# Fitting a minibinder to a YCII-related domain

A proline sits in a surface loop of the YCII-related domain-containing protein from Variovorax, with an isoleucine next door and charged helices nearby. That protein is our target, and the binder is a helical design of 80 residues.

Target sequence: MPIALDCRYRPGGARDRLPIRAVHLDYMIANQARVLHGGPSLVDGELVGMYLLLATDDPAQADDFLAGEPYARAGLFAEVRRTLFTGYLPEPREGFLQELRREASRAVAAPD

Starting binder: SNEEEEELYKLLYLALGSAAAEISEELADEIKKIYEEALSSGKSQEEAFNILYERFKDNPELKDYLELAMSVAERARKNQ

In silico complex, binder last:
């Protein structure tokens, strides 16, 4: 069950990352086994941060990743939100969503 | 904070070295030598980077990077 990191740049942070972007990419290359998915976050076509789905559910490992991450080290983020992610799609097993859908329908159809 | 500014200057140095290595190994080695000697003499990351800036600010292959780097460092100071 991976930890999601939603990192949002401070004002000017997106621009200010550019001189250290190569060092950030080196870090991501060296640590890519620790990341299931990741990339820039955009709002209305503008870069506002980075979003990472880490291959861990241990908060200490997420903190370790951030402690070495160049944009975080340079103080470019105004906020980092950490959440556990539970993946429903793709389905973890055949029929997973159909069973949940049946459970939801049964709950509605069982009046007091 | 002063610690965040020091870390930023270190990262700017590392990125400068990476850019220099794309130009020539000799340039990257010179940058590394200057920076490490400044640190071993007791200079801060900022002071060491400023030495690199003064040494290379007129190098046409590095000057645009160095000007951008200094403007980023100044903005980071104002935003802290």
């Amino acid at each position: 069950m991976p930890i999601a990191l939603d990192c949002r740049y401070r004002p000017g942070g997106a621009r200010d990352r550019l001189p250290i972007r190569a060092v950030h990419l080196d870090y991501m290359i060296a640590n890519q086994a620790r990341v299931l998915h990741g990339g820039p976050s955009l709002v209305d076509g503008e870069l506002v941060g980075m979003y990472l789905l880490l291959a861990t559910d241990d908060p200490a490992q997420a903190d370790d990743f951030l402690a070495g991450e160049p944009y975080a080290r340079a103080g470019l983020f105004a906020e980092v939100r950490r959440t556990l992610f539970t993946g429903y799609l793709p389905e973890p097993r055949e029929g997973f969503l159909q069973e949940l859908r049946r459970e939801a329908s049964r709950a509605v159809a069982a009046p007091d | 904070s002063n610690e965040e500014e020091e870390e930023l200057y270190k990262l700017l140095y590392l990125a400068l070295g990476s850019a220099a290595a794309e130009i020539s190994e000799e340039l990257a080695d010179e940058i590394k030598k200057i920076y490490e000697e400044a640190l071993s003499s007791g200079k801060s990351q900022e002071e060491a980077f400023n030495i690199l800036y003064e040494r290379f600010k007129d190098n046409p292959e590095l000057k645009d990077y160095l000007e951008l780097a200094m403007s980023v460092a100044e903005r980071a100071r104002k935003n802290q």

Every structure and outcome here is computed, not measured in an experiment.

At the start, binder helix 1 lays Leu11 and Leu12 against target Ile20, while its Glu7 forms a salt bridge with target Arg73. Binder helix 4 gathers Tyr65, Leu68 and Val72 around the target's proline, Pro19. Each round changes the incumbent, the best binder so far, and is judged against it.

## Round 1: Leu12Ile + Arg77Lys

Problem: Predicted gain, loss or no change from Leu12Ile + Arg77Lys?

Solution: A large gain, making this the incumbent. Binder Ile12 only grazes target Pro19 and Ile20, where leucine packed, but binder Leu8 now meets target Ile20 and Ala74, and binder Glu4 reaches target Gly75. Binder position 77 has no lasting contact either way. Helix 1 may be settling more comfortably, though neither change is tested alone.

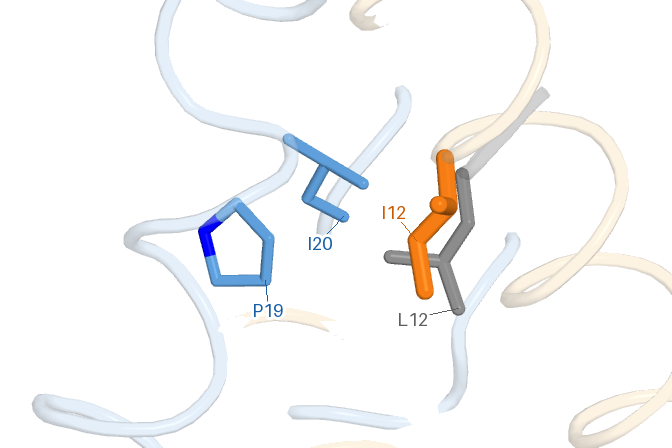
Leu12Ile beside target Pro19 and Ile20, with the old side chain gray, the new one orange and target residues blue. Throughout, dashed lines are the polar contacts of just the one model drawn; some don't hold up in repeat predictions, and the text doesn't count them.

## Round 2: Glu4Leu + Ala69Val

Problem: Can the Glu4Leu + Ala69Val variant out-bind the incumbent in the model?

Solution: No, it falls far short. In the incumbent, Glu4 rests on target Gly75 and Ala69 brushes target Pro19. The variant cannot be placed reliably, so contacts offer no explanation.

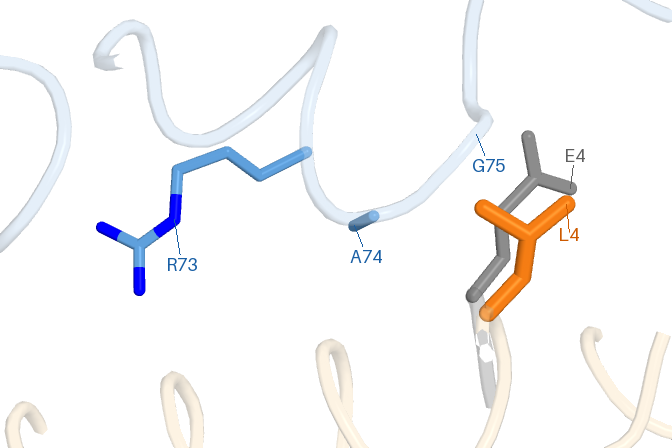
Glu4Leu, overlaid on the earlier pose, near target Arg73, Ala74 and Gly75.

## Round 3: Tyr65Gly + Arg75Ala

Problem: In the model, does Tyr65Gly + Arg75Ala tighten or loosen the complex?

Solution: It loosens it greatly, leaving no dependable arrangement. Glycine removes the binder ring that covers target Pro19 and the hydrogen bond to its backbone, while alanine cannot keep the salt bridge to target Asp16. Helix 4 plausibly loses too much grip at once.

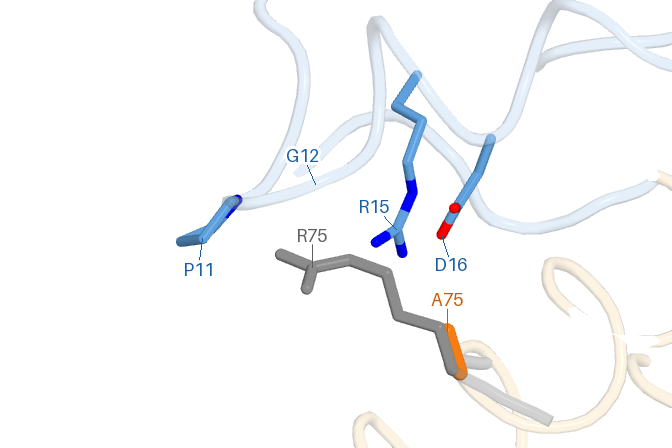
Arg75Ala near target Arg15 and Asp16.

## Round 4: Glu4Arg + Leu11Ile

Problem: For predicted binding, is Glu4Arg + Leu11Ile an upgrade or a downgrade?

Solution: A downgrade. Binder Arg4 lets go of target Gly75. Binder Ile11 keeps target Ile20 and Arg73 but misses Pro70, and binder Leu8 slips off target Ile20. Isoleucine branches closer to the backbone than leucine and may fit less well, though either change could be responsible.

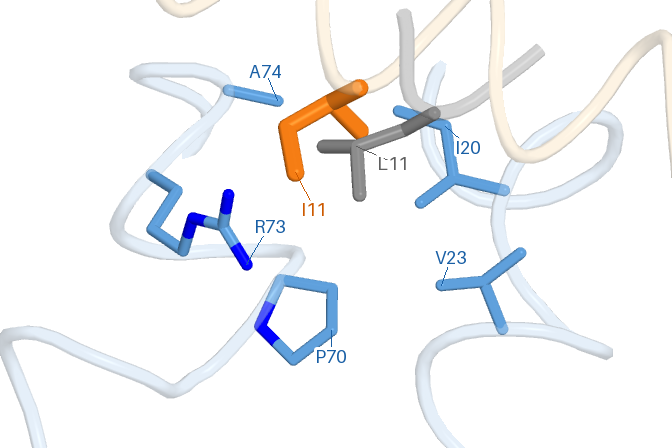
Leu11Ile among target Ile20, Pro70 and Arg73.

## Round 5: Glu4Asn + Glu5Leu

Problem: May we ask whether Glu4Asn + Glu5Leu is bad news for predicted binding?

Solution: No, it's good news, and both changes join the incumbent. Binder Asn4 lies against target Ala74 as well as Gly75, while binder position 5 stays out of steady contact. A shorter, neutral side chain may suit the end of this target helix, but a contribution from binder Leu5 cannot be excluded.

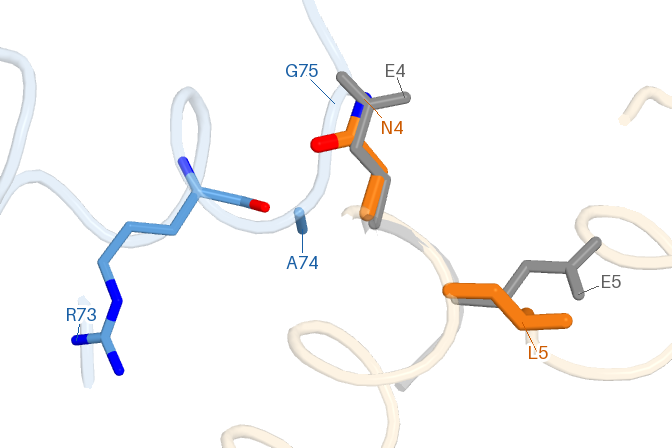
Glu4Asn + Glu5Leu with target Arg73, Ala74 and Gly75.

## Round 6: Leu8Gln + Leu14Ile + Val72Thr

Problem: Gain, loss or no change in computed binding from Leu8Gln + Leu14Ile + Val72Thr?

Solution: A large loss. Binder Gln8 merely skims target Ile20 and Ala74, and binder Glu7 stops packing against target Arg73. Binder Ile14 makes firmer contact with target Val23, and binder Thr72 retains target Asp16 and Pro19. The likely cost is putting polar groups where hydrocarbon used to meet a greasy surface.

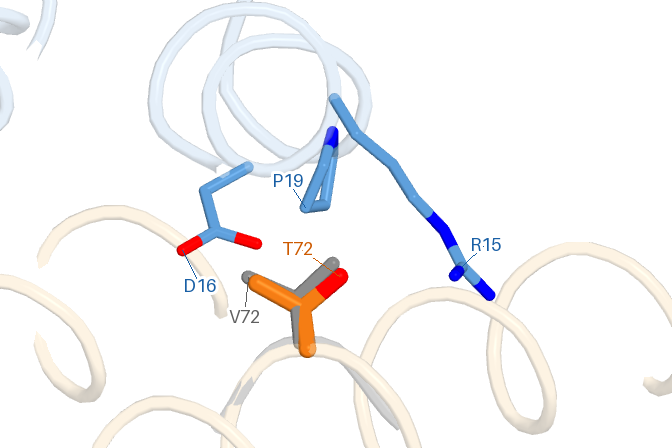
Val72Thr beside target Arg15, Asp16 and Pro19.

## Round 7: Glu7Pro + Leu14Val

Problem: Can Glu7Pro + Leu14Val be expected to out-bind the incumbent?

Solution: No, it trails badly, and its position on the target is uncertain. Binder Leu14 had only a glancing contact with target Val23, whereas binder Glu7 paired with target Arg73. Proline removes that charge and lacks the backbone hydrogen a helix needs, so it is the likelier culprit.

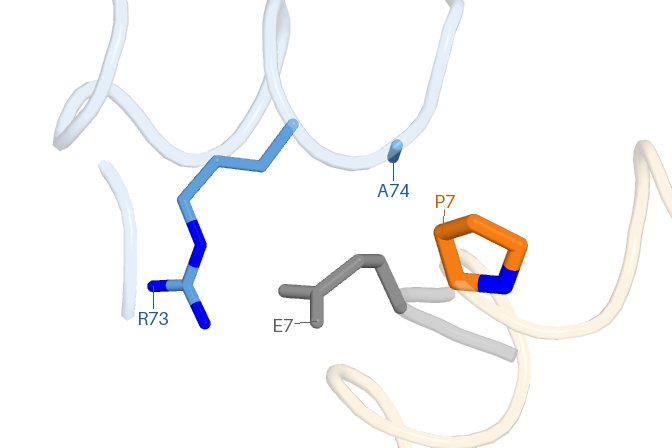
Glu7Pro next to target Arg73 and Ala74.

## Round 8: Asn4Gln + Glu61Lys + Leu68Lys

Problem: Does Asn4Gln + Glu61Lys + Leu68Lys tighten or loosen the modelled complex?

Solution: It loosens it. Binder Gln4 gives up the close fit to target Ala74 and Gly75, perhaps through its extra length. Binder Lys68 only brushes target Pro19, where leucine covered both Leu18 and Pro19. Position 61, in a binder loop, remains uninvolved. Elsewhere, binder Leu14 gains target Val23, but binder Glu7 and Leu8 lose packing against target Arg73 and Ile20, respectively.

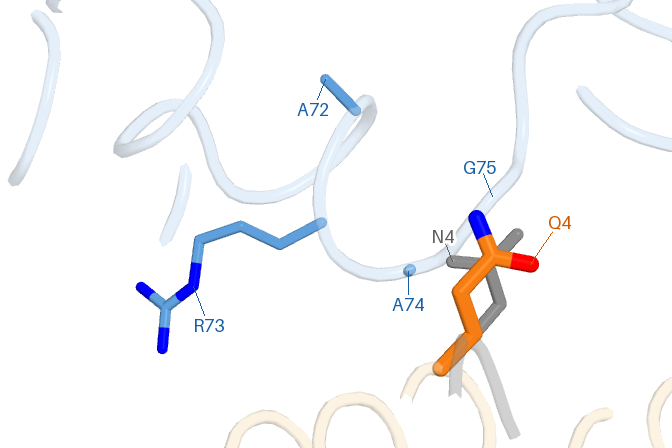
Asn4Gln near target Ala72, Arg73, Ala74 and Gly75.

## Round 9: Leu8Tyr + Ala15Tyr

Problem: Is Leu8Tyr + Ala15Tyr an upgrade or a downgrade for modelled binding?

Solution: A steep downgrade, with no trustworthy complex to inspect. In the incumbent, Leu8 already fits against target Ile20 and Ala74, and Ala15 lies just within reach of target Pro19 and Val23. Two aromatic rings may be more than this face of helix 1 can accommodate.

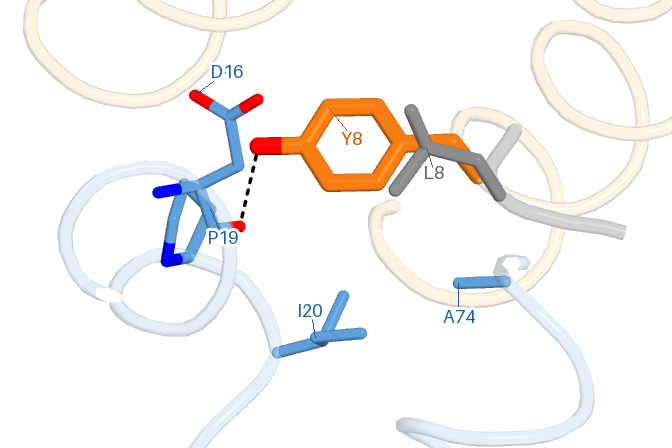
Leu8Tyr among target Asp16, Pro19, Ile20 and Ala74.

## Round 10: Asn4Phe + Leu11Phe

Problem: If you don't mind the question, is Asn4Phe + Leu11Phe bad news for predicted affinity?

Solution: Yes, very bad news. The model settles on no clear binding mode. Binder Leu11 had nestled among target Ile20, Pro70 and Arg73, and binder Asn4 against target Ala74 and Gly75. Rigid phenyl rings could crowd either spot.

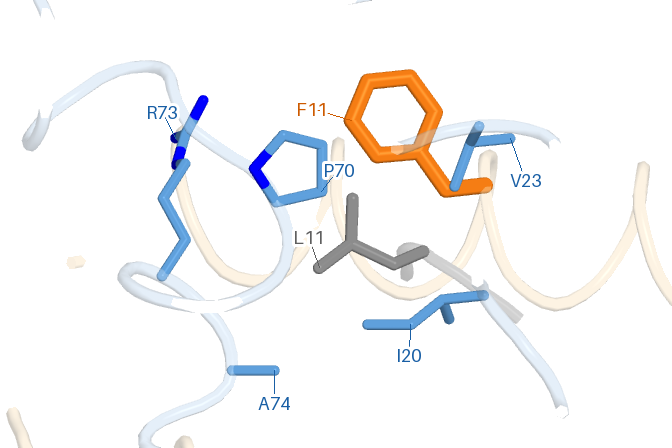
Leu11Phe among target Ile20, Val23, Pro70 and Arg73.

## Round 11: Tyr65Ala + Ala76Tyr

Problem: Does the model see gain, loss or no change from Tyr65Ala + Ala76Tyr?

Solution: A large loss. Binder Ala65 surrenders both the packing and the backbone hydrogen bond at target Pro19. Binder position 76 trades a faint touch on target Arg10 for a hydrogen bond to the backbone of target Ala74, which binder Leu8 no longer covers. The new bond apparently cannot repay those losses.

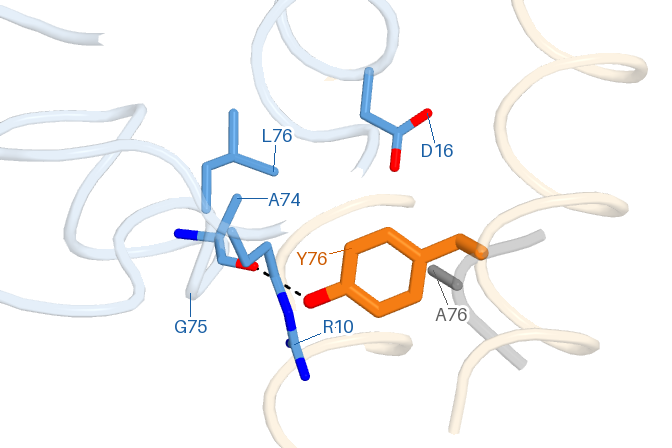
Ala76Tyr with target Arg10, Asp16 and Ala74.

## Round 12: Leu68Arg + Arg75Glu

Problem: Can Leu68Arg + Arg75Glu beat the incumbent's computed binding?

Solution: No, it falls well behind. Binder Arg68 loses target Leu18 and scarcely reaches Pro19. Binder Glu75 rests against target Arg15, ending a close approach of positive charges, but the salt bridge to target Asp16 disappears. Lost hydrophobic packing and an acid near that aspartate could both hurt.

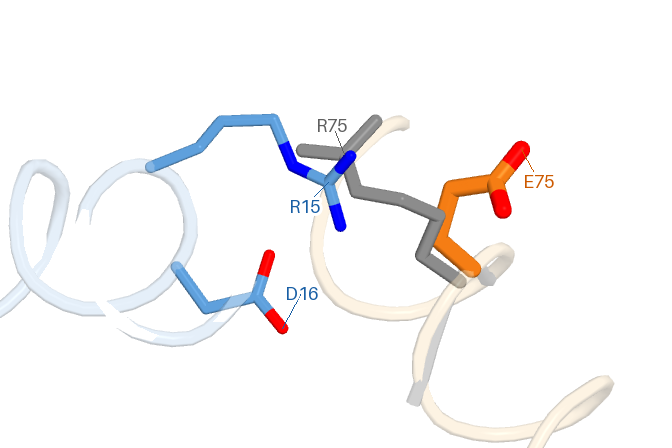
Arg75Glu beside target Arg15 and Asp16.

## Round 13: Ser18Gly + Gln45His + Arg75Asn

Problem: Is the predicted complex tighter or looser with Ser18Gly + Gln45His + Arg75Asn?

Solution: Tighter, and this variant becomes the incumbent. Binder Asn75 replaces the salt bridge to target Asp16 with a hydrogen bond, and no longer puts a positive charge beside target Arg15. Binder Asn4 also gains a hydrogen bond to the backbone of target Arg73. Binder positions 18 and 45 make no stable contact before or after, so the neutral amide is a tempting explanation, though it is not isolated.

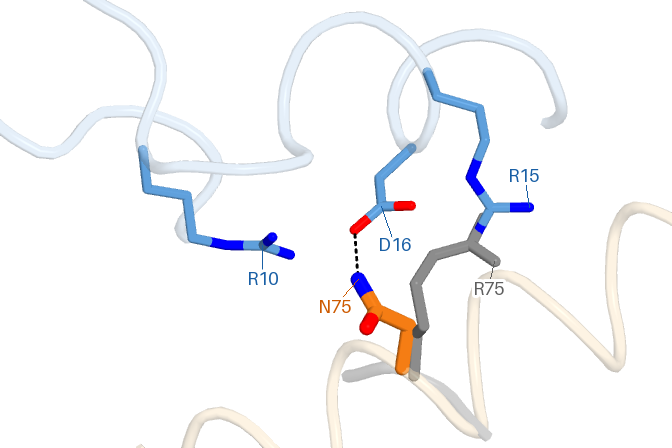
Arg75Asn near target Arg10, Arg15 and Asp16.

## Round 14: Glu7Lys + Lys10Tyr

Problem: For expected affinity, is Glu7Lys + Lys10Tyr an upgrade or a downgrade?

Solution: A major downgrade, without a credible placement. Replacing binder Lys10 removes one positive charge near target Arg73, but binder Lys7 puts another where the salt bridge was. Turning attraction into repulsion probably outweighs any relief.

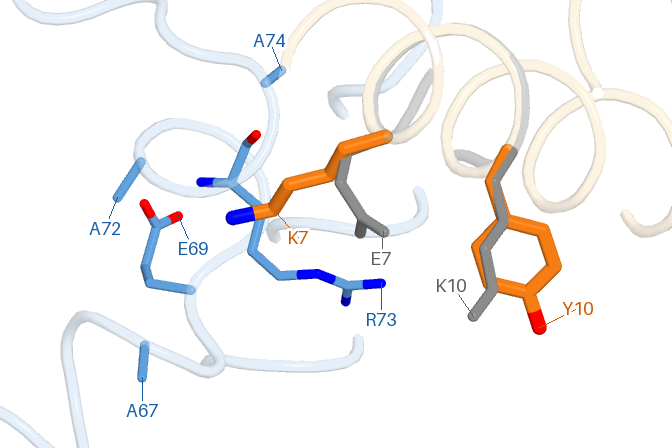
Glu7Lys + Lys10Tyr, overlaid on the earlier pose, near target Glu69 and Arg73.

## Round 15: Ile12Arg + Ala15Leu

Problem: Might we ask whether Ile12Arg + Ala15Leu is bad news for modelled binding?

Solution: Yes, by a wide margin, and the binder's orientation is left unresolved. Binder Ile12 and Ala15 both lightly touched target Pro19 and Ile20. Light contact need not mean spare room, and added charge or bulk may push helix 1 off this nonpolar loop.

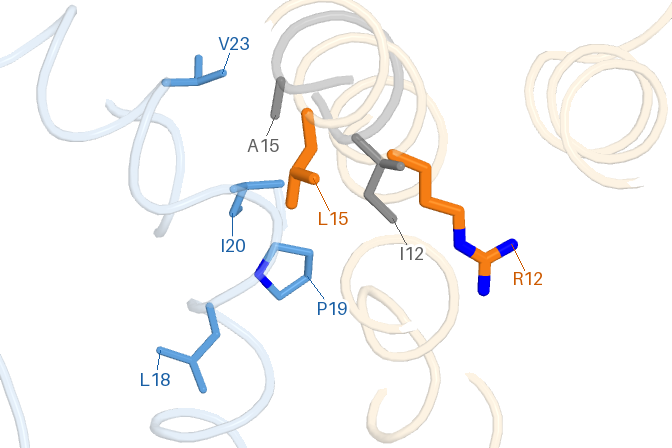
Ile12Arg + Ala15Leu, overlaid on the earlier pose, by target Pro19, Ile20 and Val23.

## Round 16: Leu11Ala + Gly18Arg

Problem: Predicted gain, loss or no change from Leu11Ala + Gly18Arg?

Solution: A large loss, and no convincing complex emerges. Alanine is probably too short to span target Ile20, Pro70 and Arg73 as binder Leu11 does. Binder Gly18 had no regular contact to lose, although a long arginine there could interfere.

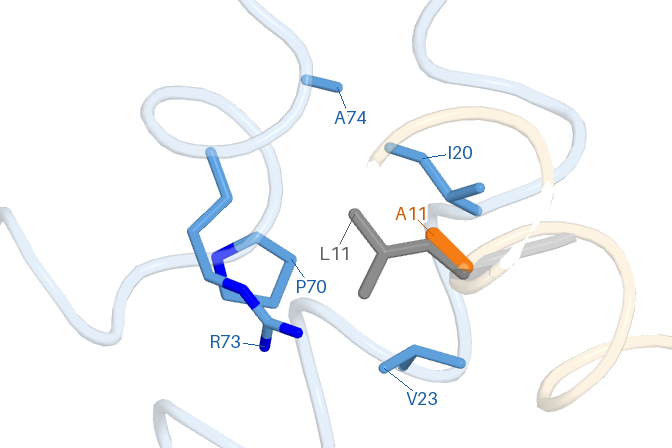
Leu11Ala among target Ile20, Pro70 and Arg73.

## The best design

The round 13 variant ranks highest, with far better predicted binding than the start. It carries Glu4Asn + Glu5Leu + Leu12Ile + Ser18Gly + Gln45His + Arg75Asn + Arg77Lys.

Final binder: SNENLEELYKLIYLALGGAAAEISEELADEIKKIYEEALSSGKSHEEAFNILYERFKDNPELKDYLELAMSVAENAKKNQ

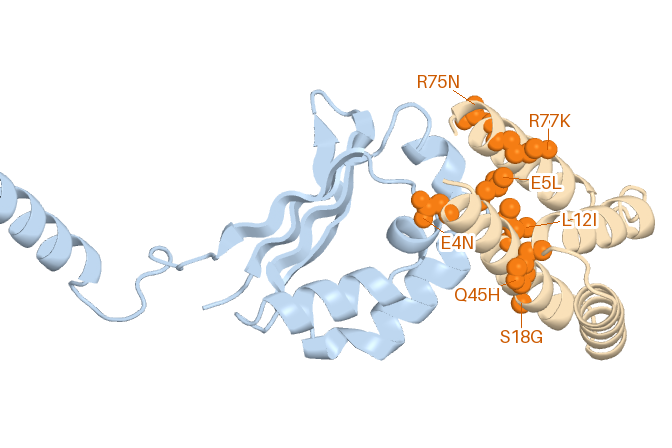
The final complex, with the target pale blue, the binder pale orange and side chains that differ from the start as orange spheres.

## What this target wants

The predictions favor a hydrophobic centre fitted around target Pro19 and Ile20. On binder helix 1, that means leucines at positions 8 and 11, both meeting target Ile20. On helix 4, it means Tyr65, Leu68 and Val72 around target Pro19, with the tyrosine also hydrogen bonding to its backbone.

At the rim, they favor an acid at binder position 7 for target Arg73, and short, neutral amides at positions 4 and 75. Binder Asn4 bonds to the backbone of target Arg73 and binder Asn75 to target Asp16, while binder Ser71 bonds to target Arg15.

Because the changes come in groups, the warnings for single positions are inferences. The predictions disfavor bulky residues at binder positions 4, 8 and 15, reshaping Leu11, trimming Tyr65, proline or lysine at position 7, and polar or charged side chains at positions 8, 12 and 68, where the binder faces the target's nonpolar loop.